# Designing a minibinder against a Bacillaceae post-transcriptional regulator

The surface that this minibinder covered was mostly helical, a stretch of phenylalanine and tyrosine rings interspersed with serines and charged side chains. It belonged to a post-transcriptional regulator from Bacillaceae. The structures described here were computed, and every outcome reflects a model's judgment of the interface, with nothing measured in a lab.

Target sequence: MGHLTLADYLEQLWVKGFKLSDEQVRFIYFGKQYTGANDDLARVAIKTTLRLQYQFDGSFYISLLELLKEHNIGTRQDAIALFKKKGLQ

Starting binder, 89 residues: MDIIFELRLRALLKLLKFAEKIIAKLAKDGELDEDQDEEVEEILEIAKKIRKFLESGDADPDDIEKYFKDITKIFTILFSSKAFKKIFR

A model of the two together, with the target as the first chain:
Amino acid sequence: MGHLTLADYLEQLWVKGFKLSDEQVRFIYFGKQYTGANDDLARVAIKTTLRLQYQFDGSFYISLLELLKEHNIGTRQDAIALFKKKGLQ
Amino acid sequence: MDIIFELRLRALLKLLKFAEKIIAKLAKDGELDEDQDEEVEEILEIAKKIRKFLESGDADPDDIEKYFKDITKIFTILFSSKAFKKIFR
């Protein structure tokens, strides 16, 4: 299907009961800009964080984006593959 | 467990270095708001404690999580400031 923007994804999380605070949302956008990630990478990092930590954890989120940057990952599929390879699924 | 700990430690160190660079640049350029003096002192003290801890080699997951919560809060405060907007425009 079409691409899901980060804002659309965060709205979907809110509807599903993952009600991120304004502070957490600001940190999400900071991390995306700080690492140079696109919306797809930010979404994968958030999803992985929630799956592995059972809550939003800013340190883990940023660390995932840094890992993607270090490996020059630019797509959702490559990010998922890298995380799977690293045991972060 | 070990990879999550390592990722958080790396993220903490990088965020601390980045915060120090932001504050040093803003102080050098004379662009810090007077209200931010206490927040700047807190960031520098936290950075000092964490670097000393890391140099000791006794990285404890509970201590790292505590320090990461502190730096995340400080970045959230910085996100609201004119200093942040000037750096990330």
């Amino acid at each position: 299907m079409g691409h899901l923007t980060l804002a659309d994804y965060l709205e979907q999380l809110w509807v599903k009961g993952f009600k991120l605070s304004d502070e957490q949302v600001r940190f999400i956008y900071f991390g995306k800009q700080y690492t140079g990630a696109n919306d797809d990478l930010a979404r994968v990092a958030i999803k992985t964080t929630l799956r592995l930590q059972y809550q939003f954890d800013g340190s883990f989120y940023i660390s995932l984006l840094e890992l993607l940057k270090e490996h020059n990952i630019g797509t959702r599929q490559d990010a998922i593959a890298l995380f799977k390879k690293k045991g972060l699924q | 467990m070990d990879i999550i700990f390592e990722l958080r430690l790396r993220a903490l160190l990088k965020l601390l270095k980045f915060a120090e660079k932001i504050i040093a640049k803003l102080a050098k350029d004379g662009e810090l708001d007077e209200d931010q003096d206490e927040e700047v002192e807190e960031i520098l003290e936290i950075a000092k404690k964490i670097r000393k801890f890391l140099e000791s080699g006794d990285a404890d997951p509970d201590d790292i999580e505590k320090y990461f919560k502190d730096i995340t809060k400080i970045f959230t405060i910085l996100f609201s400031s004119k200093a942040f907007k000037k750096i990330f425009r």

At the start, the binder's first helix ran from target F60 past S63 to Y34, forming salt bridges with target D57, E66 and E70. Its third and fourth helices gathered phenylalanines around target F30. Each candidate was made by mutating the current lead, meaning the best design up to that point, and mutated positions always refer to the binder.

Candidate 1. R to K at position 8, in the first helix, was predicted to stabilize the complex. The arginine had formed a salt bridge with target D57 and a hydrogen bond to Q53. Lysine gave up the hydrogen bond, kept the bridge and settled against target S59 and F60, suggesting that a slimmer positive side chain fitted this spot better. Elsewhere, binder F68 reached target F27, while links to target E66 and E23 were lost. This became the current lead.

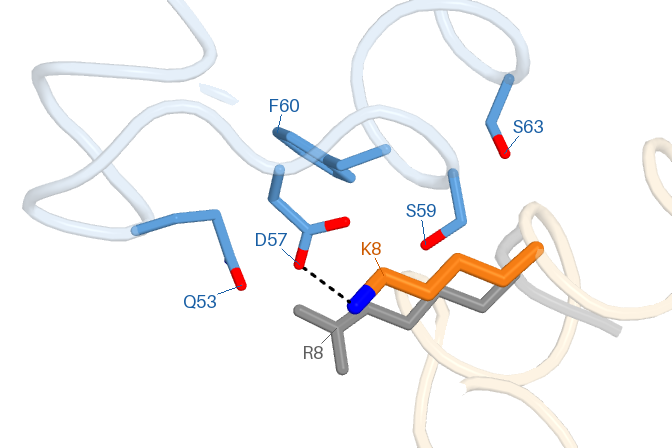
R to K at position 8, with the old side chain in gray, the new one in orange and target Q53, D57, S59, F60 and S63 in blue. Each close-up shows one of several predicted models, with close polar atoms joined by dashes; some don't hold up in repeat predictions, and the text doesn't count them.

Candidate 2. I to M at position 3, K to P at position 8 and F to Y at position 88 together underperformed badly in silico. Binder I3 had only grazed the target, whereas K8 had paired with target D57 and F88 had rested on target F30, Q33 and Y34. The mutant could not be placed reliably, leaving no new contacts to inspect. Proline was a natural suspect, since it removes the charge and disrupts helices, but its effect was not isolated.

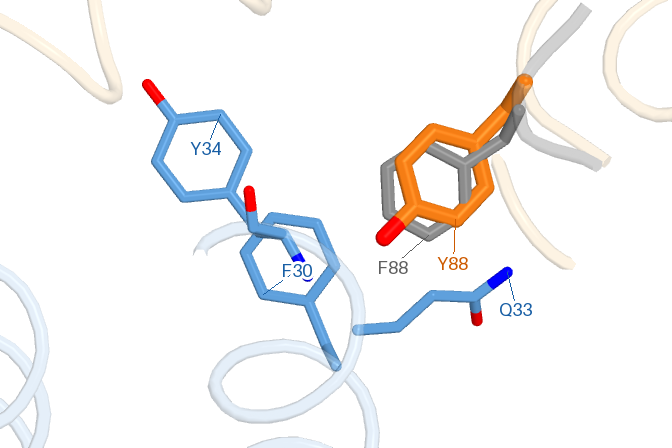
F to Y at position 88, beside target F30, Q33 and Y34.

Candidate 3. K to N at position 8 with F to I at position 75 was predicted to be very harmful, and no dependable binding arrangement emerged. Asparagine, short and neutral, could not reproduce the salt bridge to target D57, while isoleucine removed a third-helix ring that had lain against target F30. Either loss might have been responsible.

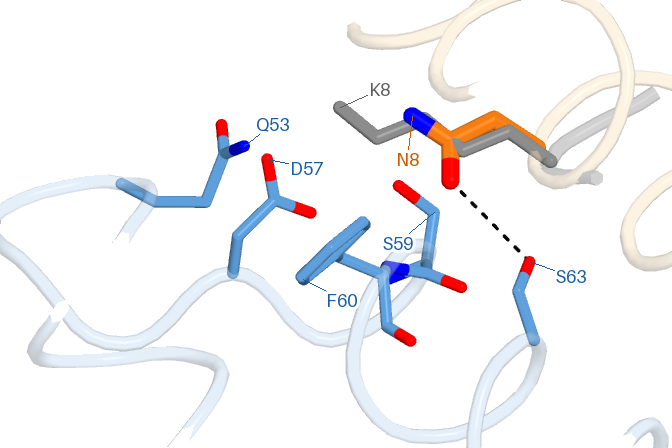
K to N at position 8, with target Q53, D57, S59, F60 and S63.

Candidate 4. Combining K to Q at position 8, K to Y at position 14 and F to Q at position 88 was predicted to destabilize the complex severely. Binder K14 had only brushed target Y34 and E66, but the other mutations removed the charge facing target D57 and the hydrophobic cover over target F30 and Y34. Those losses offered a plausible explanation, though the mutant's position was too uncertain to check it.

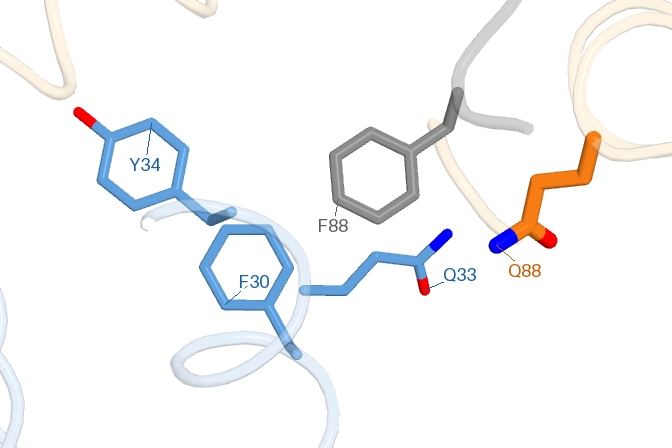
F to Q at position 88, overlaid on the earlier design's pose near target F30, Q33 and Y34.

Candidate 5. With L to H at position 7 and E to H at position 65, the binder underperformed by a wide margin in silico and found no convincing seat on the target. Binder L7 had nestled against target L67 and L88, a greasy patch probably ill suited to a polar ring. Binder E65 had formed a hydrogen bond to target S59 while sitting near the like charge of D57. The two histidines' effects could not be separated.

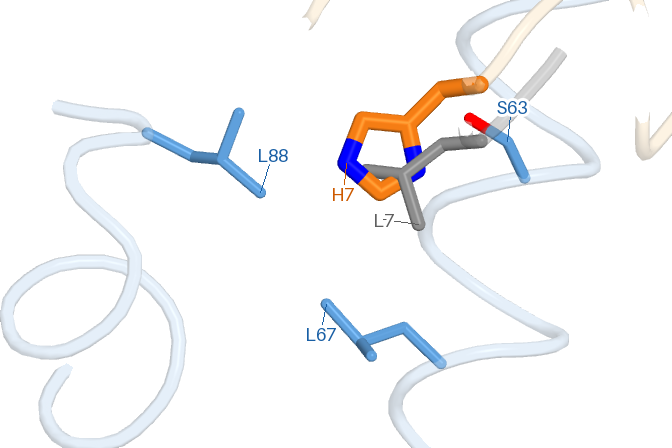
L to H at position 7, near target S63, L67 and L88.

Candidate 6. A single mutation, I to L at position 4, was predicted to be harmful. Both side chains touched target F60, and binder K14 even regained its salt bridge to target E66, so the contacts did not explain the result. One possibility was that this spot preferred a side chain that branches close to the backbone, as isoleucine does.

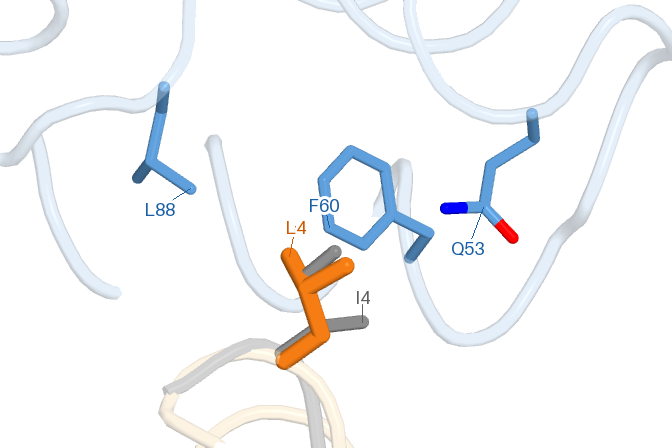
I to L at position 4, with target Q53, F60 and L88.

Candidate 7. F to W at position 79, in the third helix, was predicted to be harmless but brought no gain. Tryptophan preserved the contact with target F30 and extended to Y29. The extra aromatic surface apparently added little here, and candidate 1 remained the current lead.

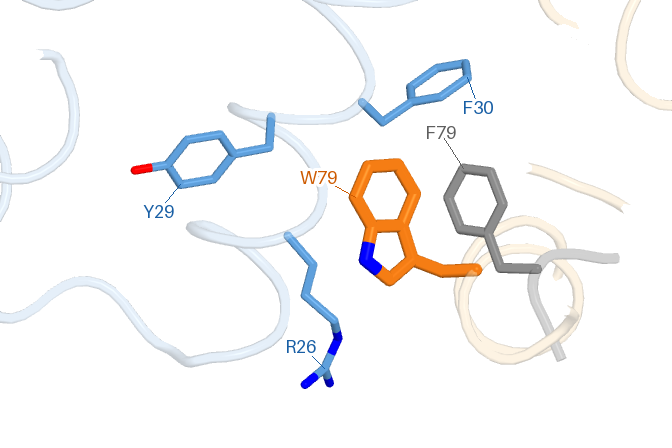
F to W at position 79, alongside target R26, Y29 and F30.

Candidate 8. I to A at position 3, K to R at position 8 and F to N at position 79 were jointly predicted to be strongly destabilizing. With no trustworthy placement of the mutant, only the old contacts offered clues. Arginine had already paired with target D57 in the starting design, so it seemed unlikely to explain so large a drop alone. Trimming binder I3 near target K86 and L88, or taking binder F79 off target F30, may have compounded it.

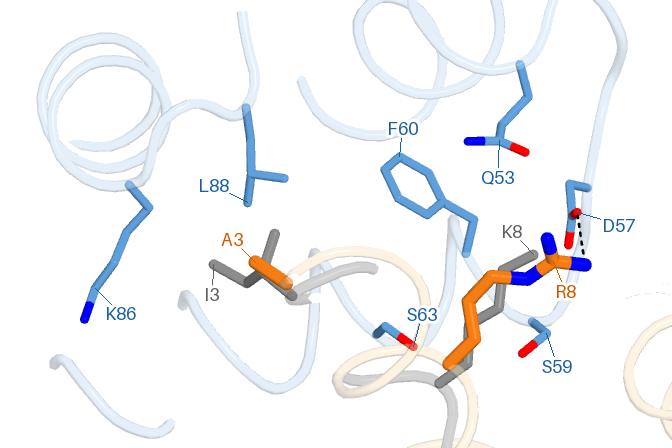
K to R at position 8 and I to A at position 3, with target residues including D57, F60, K86 and L88.

Candidate 9. Three first-helix mutations, I to L at position 3, I to T at position 4 and F to W at position 18, performed about as well as the current lead in silico. Binder L3 leaned on target L88, and T4, branched like isoleucine, stayed against target F60. Binder W18 touched target F30 as well as Y34, but L15 lost its contact with target I62. Gains and losses may have cancelled, and the mutations were not kept.

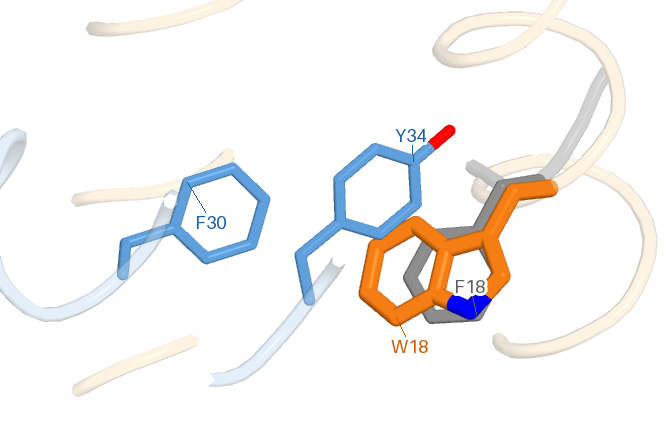
F to W at position 18, next to target F30 and Y34.

Candidate 10. T to M at position 72 with F to D at position 79 outperformed the current lead in silico. Threonine had scarcely reached target E23 and F27, whereas the longer, nonpolar methionine lay against both F27 and F30. Aspartate gave up position 79's contact with target F30. Other contacts shifted too, with binder K8 gaining a hydrogen bond to target S59 and F68 leaving target F27 and G58. Methionine's reach was the likelier source of the gain, although it was not tested alone. Both mutations were carried forward.

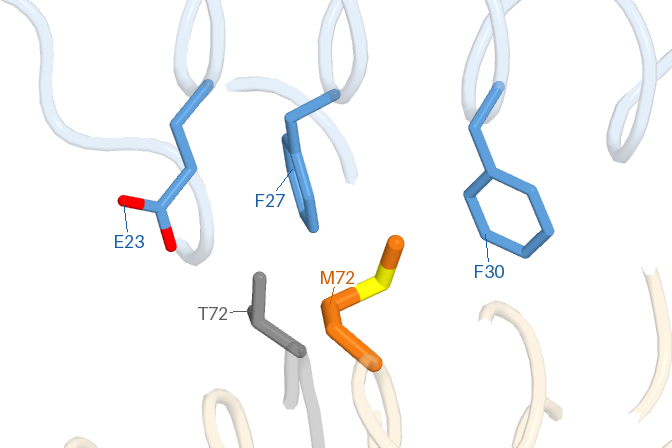
T to M at position 72, with target E23, F27 and F30.

Candidate 11. R to M at position 10, K to M at position 14 and L to Y at position 15 were predicted to do great harm, leaving the binder's placement unresolved. Binder R10 had formed a salt bridge with target E70, K14 had lain against target E66, and L15 had fitted among target F30, Y34 and I62. Removing two positive charges beside those glutamates could have been costly, as could crowding a tyrosine into the leucine's space.

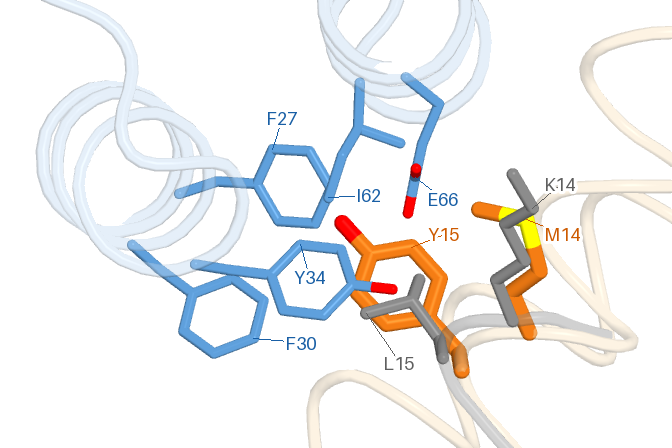
L to Y at position 15 and K to M at position 14, overlaid on the earlier design's pose with target F27, F30, Y34, I62 and E66.

Candidate 12. R to K at position 10, E to V at position 65 and F to M at position 88 were predicted to be helpful as a set. Lysine kept the salt bridge to target E70, and methionine kept the ring's contacts with target F30, Q33 and Y34. Valine lost the hydrogen bond to target S59 but removed a negative charge near D57, plausibly easing repulsion. Binder F68 also returned to target F27 and G58, although some first-helix hydrogen bonds disappeared. This became the current lead.

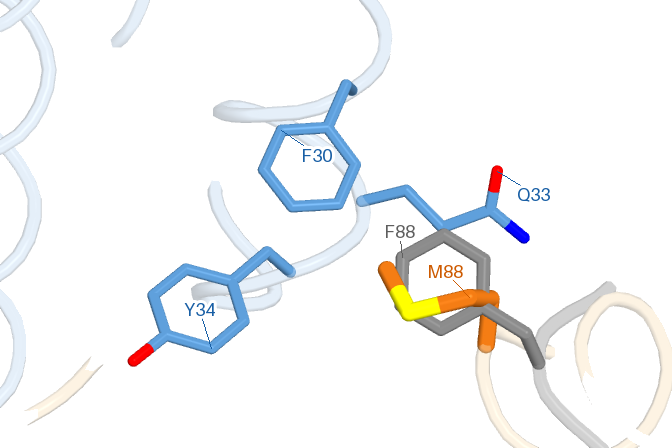
F to M at position 88, beside target F30, Q33 and Y34.

Candidate 13. A binder carrying K to Q at position 8, K to Y at position 14 and F to V at position 18 underperformed heavily in silico and yielded no reliable complex. Glutamine removed the charge that had paired with target D57, tyrosine replaced a lysine near target E66, and valine removed a ring from target Y34. The first two mutations had also appeared in candidate 4, which suggested a shared cause without singling out either.

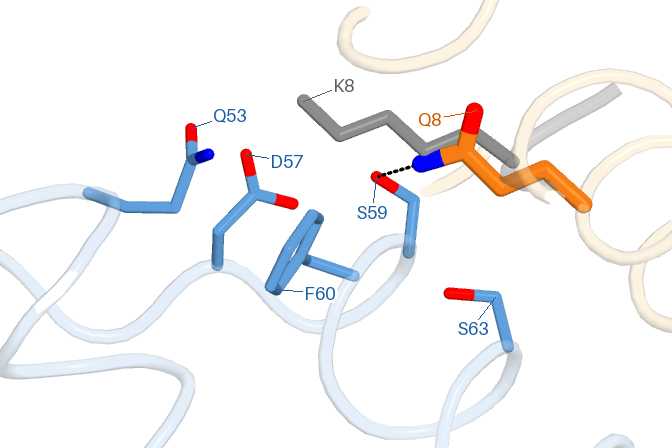
K to Q at position 8, near target Q53, D57, S59, F60 and S63.

Candidate 14. For K to Y at position 8, A to I at position 11 and R to K at position 89, the prediction was a greatly destabilized complex. No new contacts could be trusted. Binder A11 had sat against target I62 and S63, where isoleucine may have been too bulky, and tyrosine could not supply the charge for target D57. The conservative swap at the binder's tail, which had only skimmed target Q33, seemed less likely to matter.

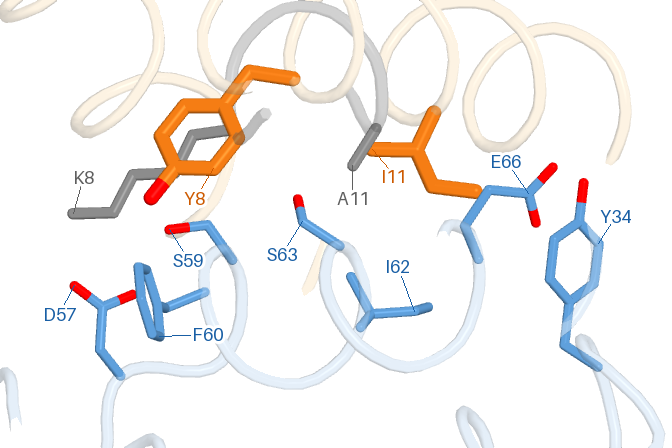
K to Y at position 8 and A to I at position 11, with target residues including D57, S59, F60, I62 and S63.

Candidate 15. A to F at position 19, I to V at position 22 and K to Q at position 85 outperformed the current lead in silico by a large margin. None of the old residues had made lasting contact with the target, and of the new ones only F19 did, reaching target F30. Binder L15 also gained target F27, while L7 and K8 formed backbone hydrogen bonds with target S63. The new ring probably helped seat the first helix, though its companions may have contributed indirectly. All three were kept.

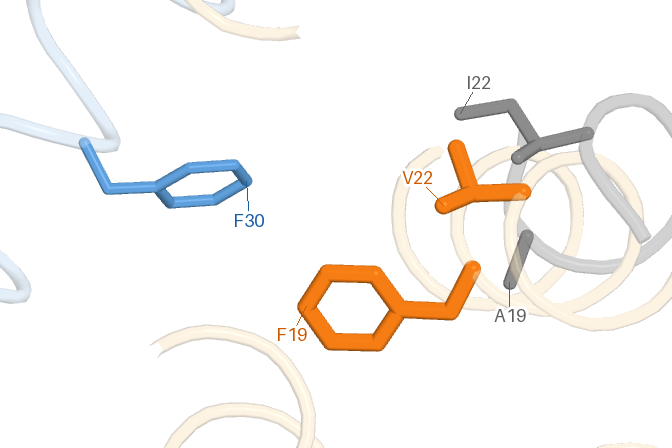
A to F at position 19 and I to V at position 22, with target F30.

Candidate 16. I to T at position 4, I to N at position 43 and I to L at position 64 left the predicted stability about unchanged. Threonine again maintained the contact with target F60. Position 43, in the second helix, had no steady partner before or after, and position 64 lost only a glancing touch on target S59. The backbone hydrogen bonds to target S63 vanished at little apparent cost. The current lead stayed in place.

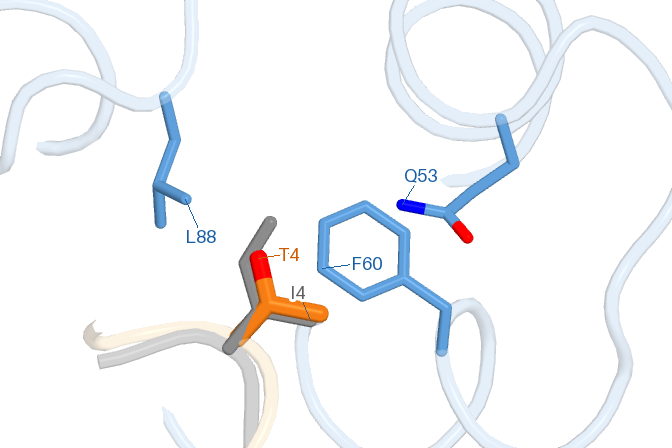
I to T at position 4, near target Q53, F60 and L88.

Candidate 17. F to R at position 19, F to L at position 75 and T to M at position 76 were predicted to be highly harmful. Arginine lost the contact with target F30, and leucine only grazed that ring where phenylalanine had spanned target R26, F27 and F30. Methionine traded a hydrogen bond to target E23 for contact with F30, which apparently could not make up for two missing rings. The first helix also lost its contact with target F27 and its hydrogen bonds to S63.

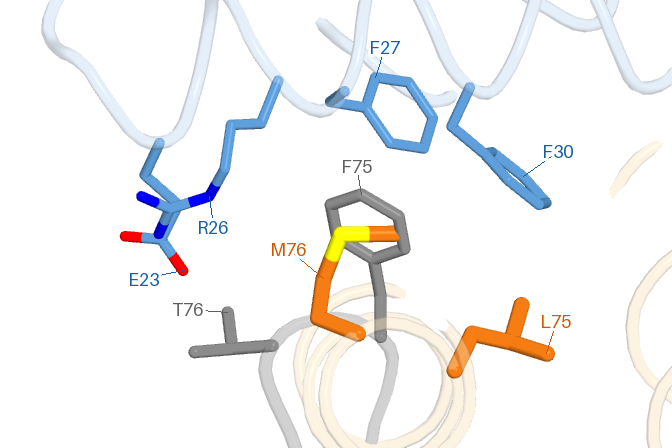
F to L at position 75 and T to M at position 76, with target E23, R26, F27 and F30.

The best design was candidate 15, which included the mutations from candidates 1, 10 and 12 and far outperformed the starting binder in silico.

Final binder: MDIIFELKLKALLKLLKFFEKVIAKLAKDGELDEDQDEEVEEILEIAKKIRKFLESGDADPDDIVKYFKDIMKIFTILDSSKAFQKIMR

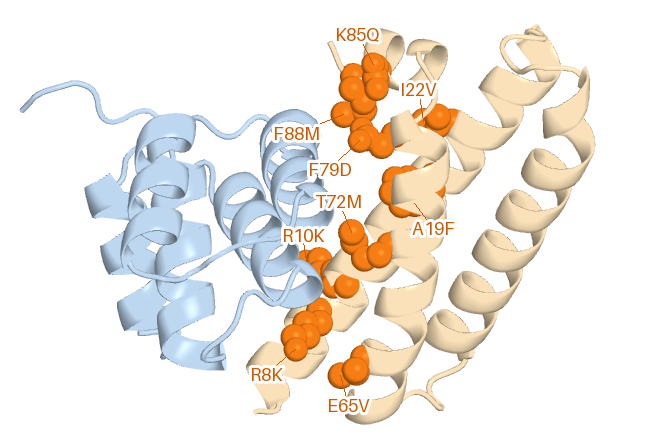
The whole final complex, with the target in pale blue, the binder in pale orange and the side chains that differ from the start as orange spheres.

The predictions favored a binder that wrapped target F27, F30 and Y34 in hydrophobic side chains. That cover came from leucine at binder position 15, phenylalanines at 18, 19, 68, 75 and 84, and methionines at 72 and 88. Along the first helix, they favored lysine at 8 facing target D57, a positive charge at 10 facing target E70, leucine at 7 against target L67 and a small alanine at 11. Position 4, against target F60, did well with isoleucine and tolerated threonine alongside other mutations, while position 79 did not need a ring.

The predictions argued against leucine at position 4 and, more tentatively, an acidic residue at 65 near target D57. Every candidate that lost the positive charge at 8 fared far worse, as did those that shrank the ring at 75, enlarged the side chain at 11 or 15, or put a polar residue at 7 or 19. Those mutations always came with others, so they mark choices to be wary of, with their individual costs still unknown.